# Mutational analysis of a nanobody designed against a GDSL-type esterase/lipase

The target was a GDSL-type esterase/lipase family protein from *Providencia hangzhouensis*.

Target sequence: MVNRGINGDTTIGVIDRLSSITSMQPTKIFIMLGVNDIMTGKTVEDTYNNYIEIIKTLKSKGFDIYVQSTLLADHFKADNSKIIELNSKLVNFCKENNITYIDLNSGLTINEKLRGDLTIDGIHLNNKGYDIWKSEINKILNNK

Starting nanobody, numbered sequentially: EVQLVESGGGLVQAGGSLRLSCVASGIQHGRGWMAWYRQPPGNERDWVATILGRFGVAADSVKGRFTVSRDNAKNTLYLQMNSLEPEDTATYYCWDTRAKIWGQGTLVTVSS

A model of the two together, with the target as the first chain:
């Protein structure tokens, strides 16, 4: 069994390499995208449309899809209002399509931004943040 | 048992206002986000507004007209809808991300 994470790229970048991702034949795919799109000035609408194209393509190939909330940030290039909008659209899509949605922001944010004690640079998690992330993922995997 | 109950819908003339409420019960209170969505007749459910803490975000289609807020003492989420248009006619649903549930909805009908 091979689990695959899809993180740290723009949604367009993932679309361009999607056949490579699927050729590895993962069992479970965990997706967290969108922050790079927003930081580079893409609209939420374009980001969302690309995101659901990725999800639909992967689902049509029979993969078990887990959508992780796009993390709120503490960074001047990351517009958290756009991240909240993206997450709100994604949760609705996931619910309508029977796809598991994992809310990471409830445990990792305070005052509507990423907790400072959990991050290296306002965007990426440090070891403490990663431990909380692992705990949240394990809850989902154990709640079959 | 967790429940979300929406209320405050009804028939209103275009240009009018309504305030929707969503009362949560059985939820352990936390810092999760809550949101309003709506489903127009014969259409898919669309996002309307989200609140995280005190930070509210509204969809472009309703910005400046709708305001989301919450009263933690009453465990209640609100949607203040002003300058209503016939296109706002929909069933409005409350969402709580920690509980991962929808309410049953409240119908808003805006007549021209």
């Amino acid at each position: 069994m091979v689990n695959r994470g899809i993180n740290g790229d723009t949604t367009i970048g993932v679309i361009d390499r999607l056949s490579s991702i699927t050729s590895m034949q993962p069992t479970k795919i965990f997706i967290m995208l969108g922050v790079n799109d927003i930081m580079t000035g893409k609209t939420v609408e374009d980001t969302y449309n690309n995101y659901i194209e990725i999800i639909k393509t992967l689902k049509s190939k029979g993969f078990d899809i887990y959508v992780q909330s796009t993390l709120l940030a503490d960074h001047f290039k990351a517009d958290n209002s756009k991240i909240i909008e993206l997450n709100s659209k994604l949760v609705n899509f996931c619910k309508e399509n029977n796809i598991t949605y994992i809310d990471l922001n409830s445990g990792l944010t305070i005052n509507e931004k990423l907790r400072g004690d959990l991050t290296i640079d306002g965007i990426h998690l440090n070891n403490k943040g990663y431990d909380i992330w692992k705990s949240e993922i394990n809850k989902i995997l154990n709640n079959k | 048992e967790v429940q979300l109950v929406e209320s405050g819908g009804g028939l209103v003339q275009a240009g009018g206002s309504l305030r929707l409420s969503c009362v949560a019960s059985g939820i352990q209170h936390g810092r999760g986000w809550m949101a309003w969505y709506r489903q127009p007749p014969g259409n898919e459910r669309d996002w309307v507004a989200t609140i995280l803490g005190r930070f509210g975000v509204a969809a472009d289609s309703v910005k400046g007209r709708f305001t989301v807020s919450r009263d933690n003492a009453k465990n209640t989420l609100y949607l203040q809808m002003n300058s209503l248009e016939p296109e706002d006619t929909a069933t409005y649903y409350c969402w709580d991300t920690r509980a991962k549930i929808w309410g049953q909805g409240t119908l808003v009908t805006v007549s021209s």

All structures and binding effects described here were predicted by computation, and none was measured.

## Tyrosine in place of Leu52

The first candidate, with tyrosine in place of Leu52 in the binder's CDR2, ranked better than the starting design. Leucine had rested against target Glu112 alone. Tyrosine kept that contact, reached target Leu72, and formed hydrogen bonds to Thr109 and the backbone of Asn105. The larger side chain probably filled this site more completely, and the candidate became the baseline.

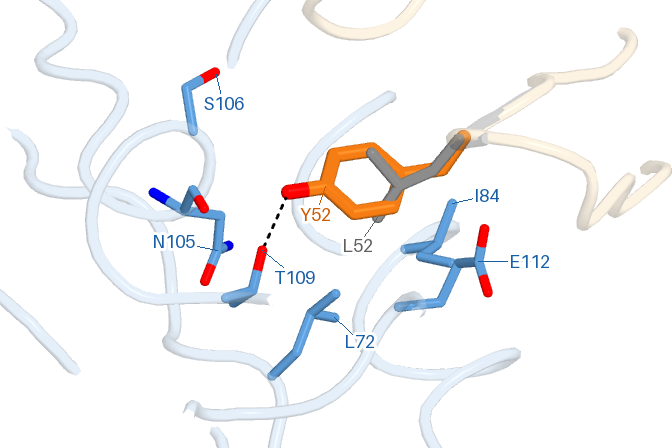
Tyrosine (orange) in place of Leu52 (gray), with target residues including Leu72, Asn105, Thr109 and Glu112 in blue. Only one of the repeated predictions is pictured each time, with dashes for its possible hydrogen bonds; the discussion ignores those that don't recur across predictions.

## Histidine in place of Trp33

Histidine in place of Trp33 in CDR1 gave a far poorer predicted binder. Tryptophan had lain against Val91 on a target helix, whereas the mutant could not be placed reliably on the target. A smaller, more polar ring may have been unable to cover this hydrophobic spot.

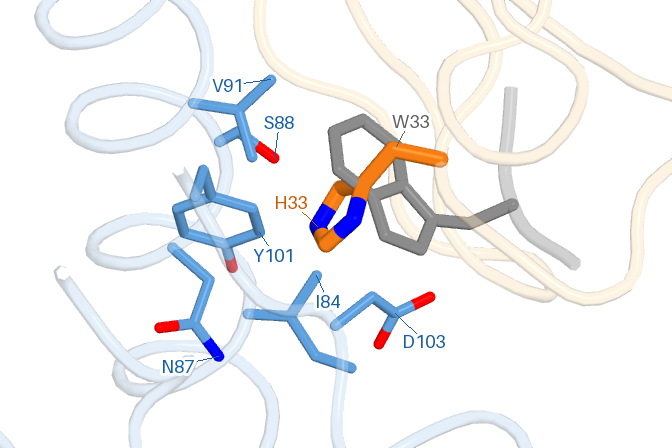
Histidine in place of Trp33, near target Asn87, Ser88 and Val91.

## Phenylalanine in place of Tyr52

With phenylalanine in place of Tyr52, the ranking was essentially unchanged. Lacking the hydroxyl group, the ring lost the hydrogen bonds but packed against target Leu72, Ile84, Asn105 and Glu112. This suggested that the fit of the ring mattered more than its polar tip. Tyrosine stayed in the baseline.

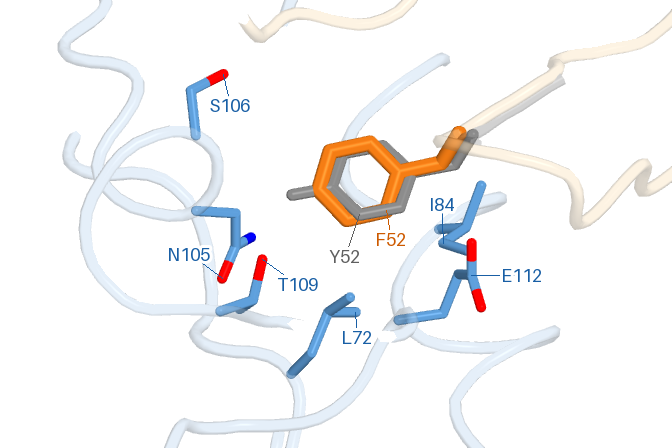
Phenylalanine in place of Tyr52, among target Leu72, Ile84, Asn105 and Glu112.

## Glutamine in place of Lys100

The modelled interface improved with glutamine in place of Lys100 in CDR3. Lysine had only grazed target Lys95, while glutamine formed a hydrogen bond to the backbone of Tyr101 in a target strand. Both this bond and the removal of a positive charge near Lys95 could have helped. The mutation joined Tyr52 in the baseline.

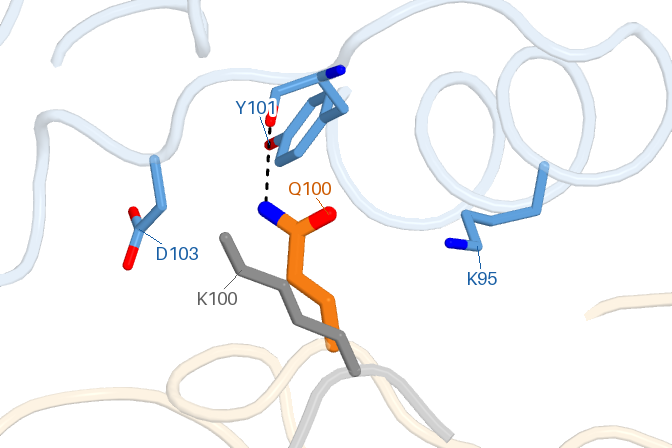
Glutamine in place of Lys100, with target Lys95, Tyr101 and Asp103.

## Asparagine in place of Tyr52

Asparagine in place of Tyr52 was expected to reduce affinity. In the updated baseline, tyrosine lay against target Leu72, Ile84, Asn105 and Glu112 and retained its hydrogen bonds. Asparagine, apparently too short to span the site, merely brushed Glu112. The binder's framework residue Tyr37 also lost its packing against target Ser88.

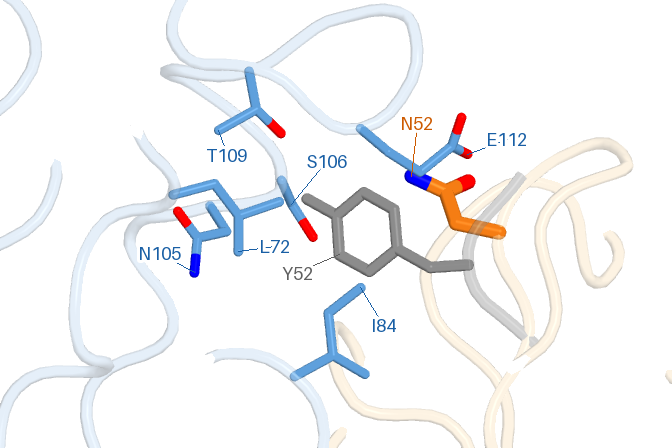
Asparagine in place of Tyr52, with target Leu72, Asn105, Thr109 and Glu112.

## Histidine in place of Phe55

A candidate carrying histidine in place of Phe55 in CDR2 ranked about level with the baseline and was not adopted. Phenylalanine had covered target Ser81, Ile84 and Glu112. Histidine kept the Glu112 contact and hydrogen-bonded to Ser81, while binder Arg45 gained a hydrogen bond to target Asn92. These polar gains may have offset the lost packing.

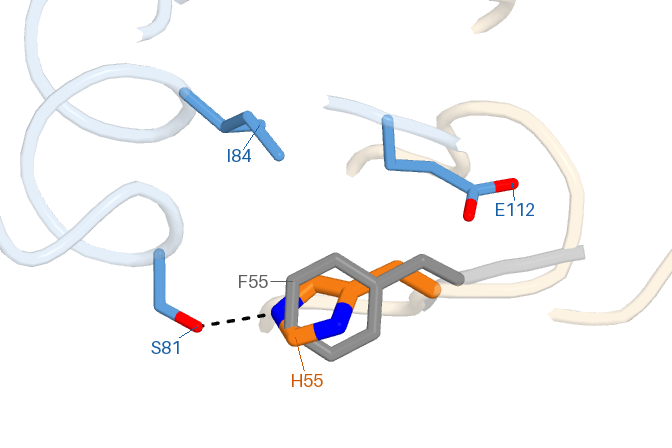
Histidine in place of Phe55, beside target Ser81, Ile84 and Glu112.

## Leucine in place of Thr50

Leucine in place of Thr50 in CDR2 ranked far worse. Threonine had combined packing against target Ile84 with a hydrogen bond to Ser88. No dependable binding geometry emerged for the mutant, so the cause remained uncertain, but leucine lacks a hydroxyl and may have been too bulky so close to the helix.

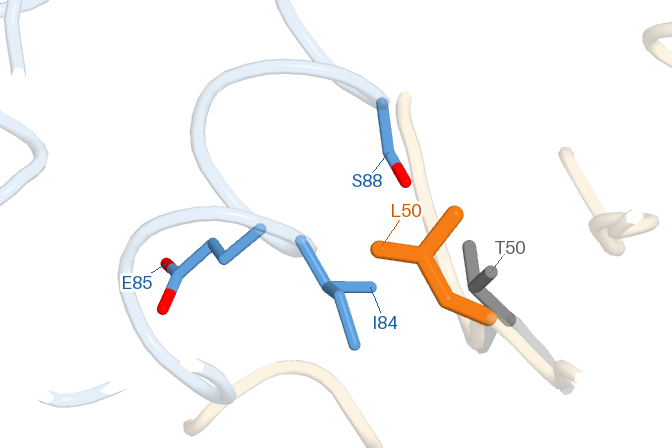
Leucine in place of Thr50, superimposed on the baseline pose beside target Ile84, Glu85 and Ser88.

## Leucine in place of Arg54

Predicted binding hardly changed with leucine in place of Arg54 in CDR2. This residue hydrogen-bonded to target Glu112 through its backbone, and leucine preserved the bond, which probably explained why the charge was dispensable. Binder Tyr52 lost its contact with target Ile84 at no evident cost. The baseline kept arginine.

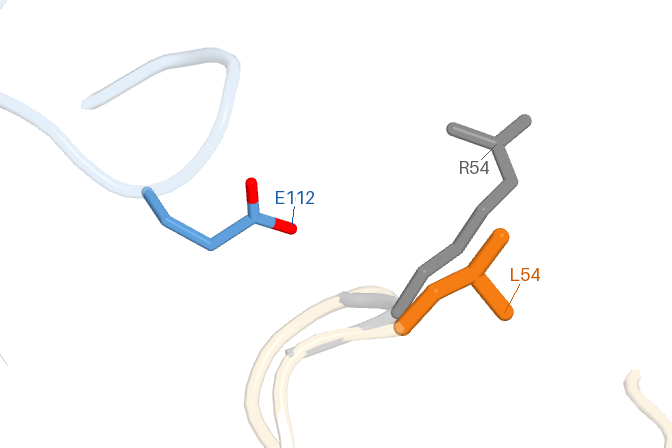
Leucine in place of Arg54, next to target Glu112.

## Tryptophan in place of Tyr52

With tryptophan in place of Tyr52, the modelled interface deteriorated sharply. The indole still met target Leu72, Asn105 and Glu112, but lost the Ile84 contact and tyrosine's hydrogen bonds. Target Ser88 also lost its packing with binder Tyr37 and its hydrogen bond with binder Trp47, although binder Arg31 gained hydrogen bonds to target Ser106. Such scattered changes suggested that the oversized ring had shifted the nanobody.

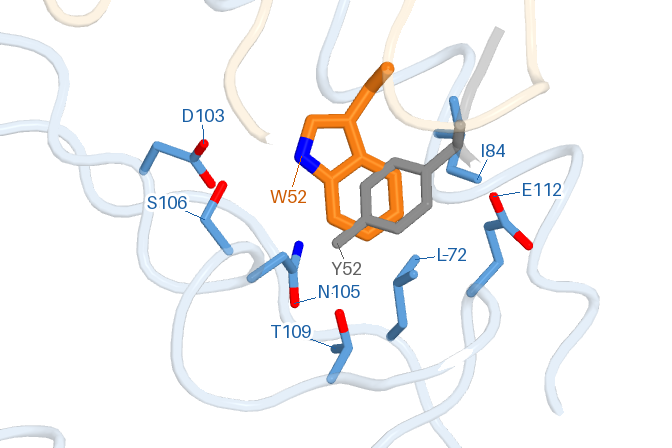
Tryptophan in place of Tyr52, among target Leu72, Ile84, Asn105, Ser106 and Glu112.

## Glycine in place of Phe55

Glycine in place of Phe55 made a poorer predicted binder. Packing against target Ser81 and Ile84 disappeared, and only a marginal contact with Glu112 remained. Binder Arg45 gained a hydrogen bond to target Asn92, as it had in the histidine candidate, so the difference between the two probably lay in having a ring at position 55.

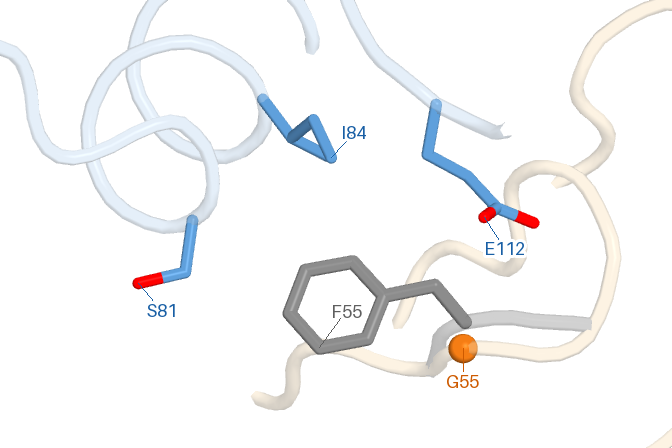
Glycine in place of Phe55, with target Ser81, Ile84 and Glu112.

## Asparagine in place of Arg31

The candidate with asparagine in place of Arg31 in CDR1 ranked far worse than the baseline. Arginine had made only glancing contacts with target Ser106, Thr109 and Ile110, and asparagine retained a faint one with Ser106. So small a change in contacts did not explain so large a drop.

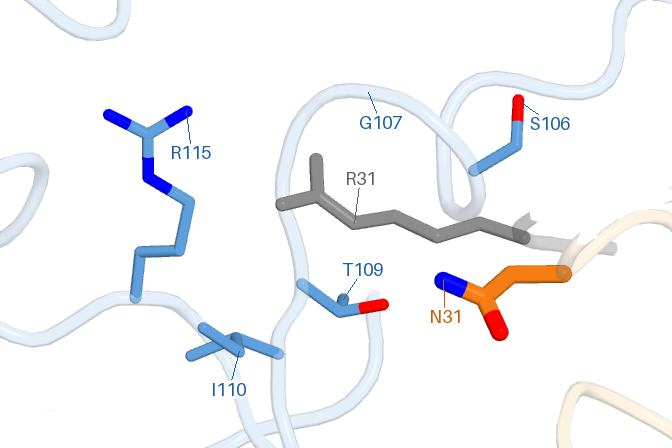
Asparagine in place of Arg31, near target Ser106, Thr109 and Ile110.

## Lysine in place of Arg54

Lysine in place of Arg54 left the expected affinity about the same and was not carried forward. The backbone hydrogen bond to target Glu112 persisted once more. Together with the leucine candidate, this implied that the position contributed mainly through its main chain.

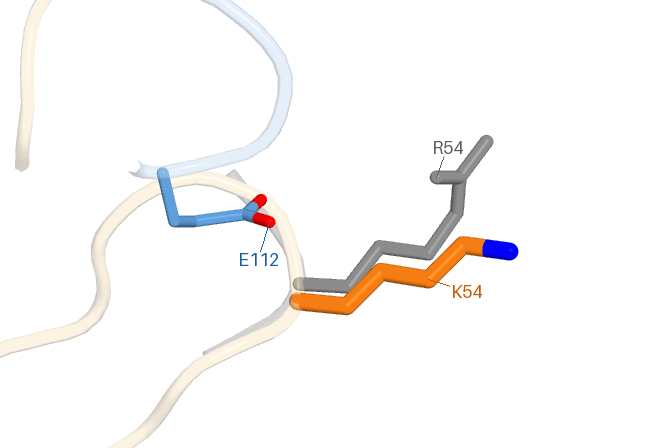
Lysine in place of Arg54, next to target Glu112.

## Asparagine in place of Thr50

Asparagine in place of Thr50 was expected to reduce affinity greatly. The mutant had no trustworthy placement to compare with threonine's contacts at target Ile84 and Ser88. Since a polar replacement had fared as poorly as a hydrophobic one, the site seemed to depend on threonine's compact shape, its hydroxyl, or both.

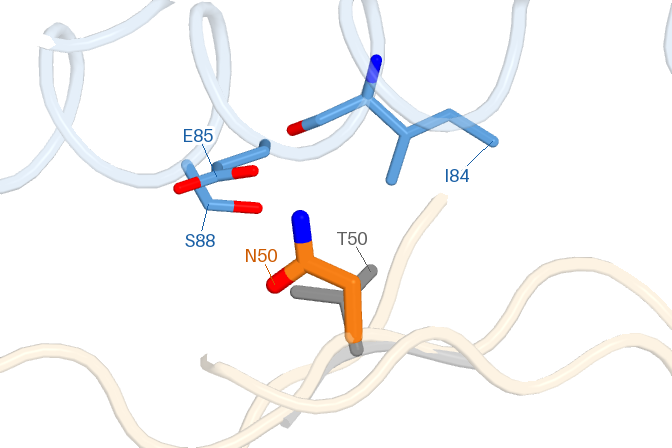
Asparagine in place of Thr50, overlaid on the baseline pose with target Ile84, Glu85 and Ser88.

## Arginine in place of Tyr52

Arginine in place of Tyr52 ranked worse. It reproduced much of tyrosine's role, packing against target Leu72, Asn105 and Glu112 and hydrogen-bonding to Thr109 and the Asn105 backbone. However, it missed Ile84, and binder Arg54 lost its backbone bond to Glu112. A flexible, charged chain appeared to be an imperfect substitute for the rigid ring.

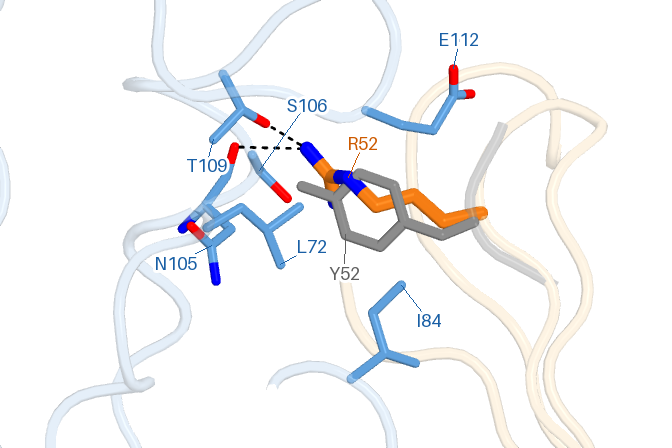
Arginine in place of Tyr52, among target Leu72, Asn105, Thr109 and Glu112.

## Aspartate in place of Tyr52

Placing aspartate in place of Tyr52 produced a much poorer predicted binder. The hydrogen bonds vanished, and packing dwindled to slight contacts with target Leu72, Ile84 and Glu112. Aspartate is about the size of asparagine, so its heavier penalty may have reflected repulsion from Glu112 or the cost of partly burying a charge.

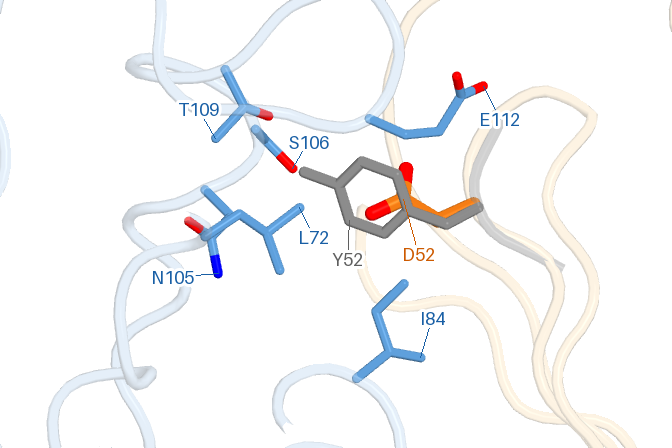
Aspartate in place of Tyr52, with target Leu72, Ile84 and Glu112.

## Leucine in place of Gly53

Leucine in place of Gly53 in CDR2 caused the modelled interface to deteriorate severely. Leucine pressed against target Glu112, which glycine had scarcely reached, but binder Tyr52 lost its packing with target Ile84, as did binder Tyr37 with target Ser88. The loop may have needed glycine's small size or backbone freedom to seat its neighbours.

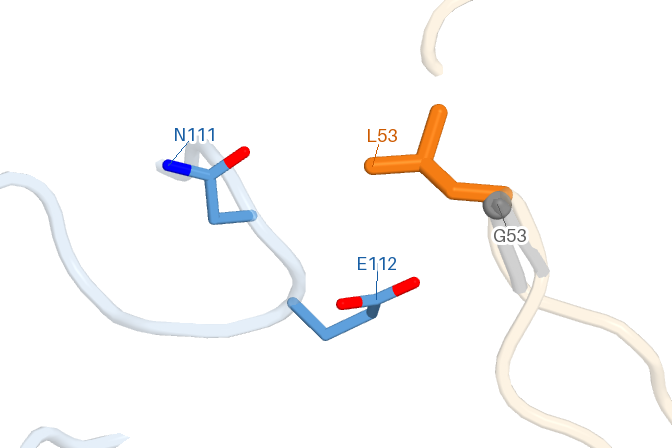
Leucine in place of Gly53, beside target Asn111 and Glu112.

## Tyrosine in place of Arg31

With tyrosine in place of Arg31, the candidate ranked on a par with the baseline, which was retained. Arginine's light contacts with target Ser106, Thr109 and Ile110 were lost, and tyrosine made no lasting ones. Binder Arg45 gained a hydrogen bond to target Asn92, while binder Tyr37 lost packing against target Ser88. Positive charge thus seemed unnecessary at position 31, and the asparagine result remained unexplained.

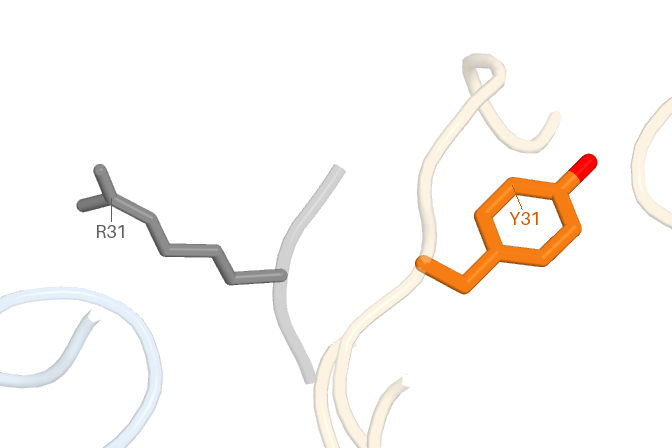
Tyrosine in place of Arg31, with the baseline binder overlaid on the new pose and no target residue near enough to be drawn.

## The final design and what the predictions favored

The best design carried tyrosine in place of Leu52 and glutamine in place of Lys100. It ranked far better than the starting nanobody, and its interface was predicted with confidence.

Final sequence: EVQLVESGGGLVQAGGSLRLSCVASGIQHGRGWMAWYRQPPGNERDWVATIYGRFGVAADSVKGRFTVSRDNAKNTLYLQMNSLEPEDTATYYCWDTRAQIWGQGTLVTVSS

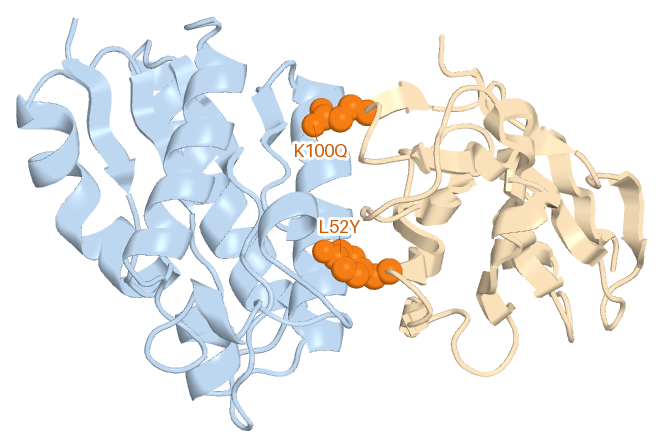
The final complex, with the target in pale blue, the binder in pale orange, and binder Tyr52 and Gln100 as orange spheres.

Much of the modelled interface lay along the target's helical face from Ser81 to Glu96. Binder Phe55 and Val57 covered target Ser81 and Ile84, while binder Tyr37, Trp47 and Thr50 hydrogen-bonded to target Ser88. Binder Trp33 and Trp95 rested against target Val91, and binder Arg45 formed a salt bridge with target Glu96. Beside this face, binder Tyr52 reached target Leu72, Asn105, Thr109 and Glu112, and binder Thr97 and Gln100 met target Asp103 and Tyr101, respectively.

Among the binder positions varied, the predictions favored a six-membered aromatic ring at 52, either tyrosine or phenylalanine, and neutral glutamine over lysine at 100. They also favored keeping tryptophan at 33, threonine at 50, glycine at 53 and a ring such as phenylalanine or histidine at 55. Position 54 tolerated the replacements tried, which preserved its backbone hydrogen bond, and position 31 accepted arginine or tyrosine. The predictions argued against short polar, charged or oversized side chains at 52, added bulk at 50 or 53, histidine at 33, asparagine at 31, and removal of the side chain at 55.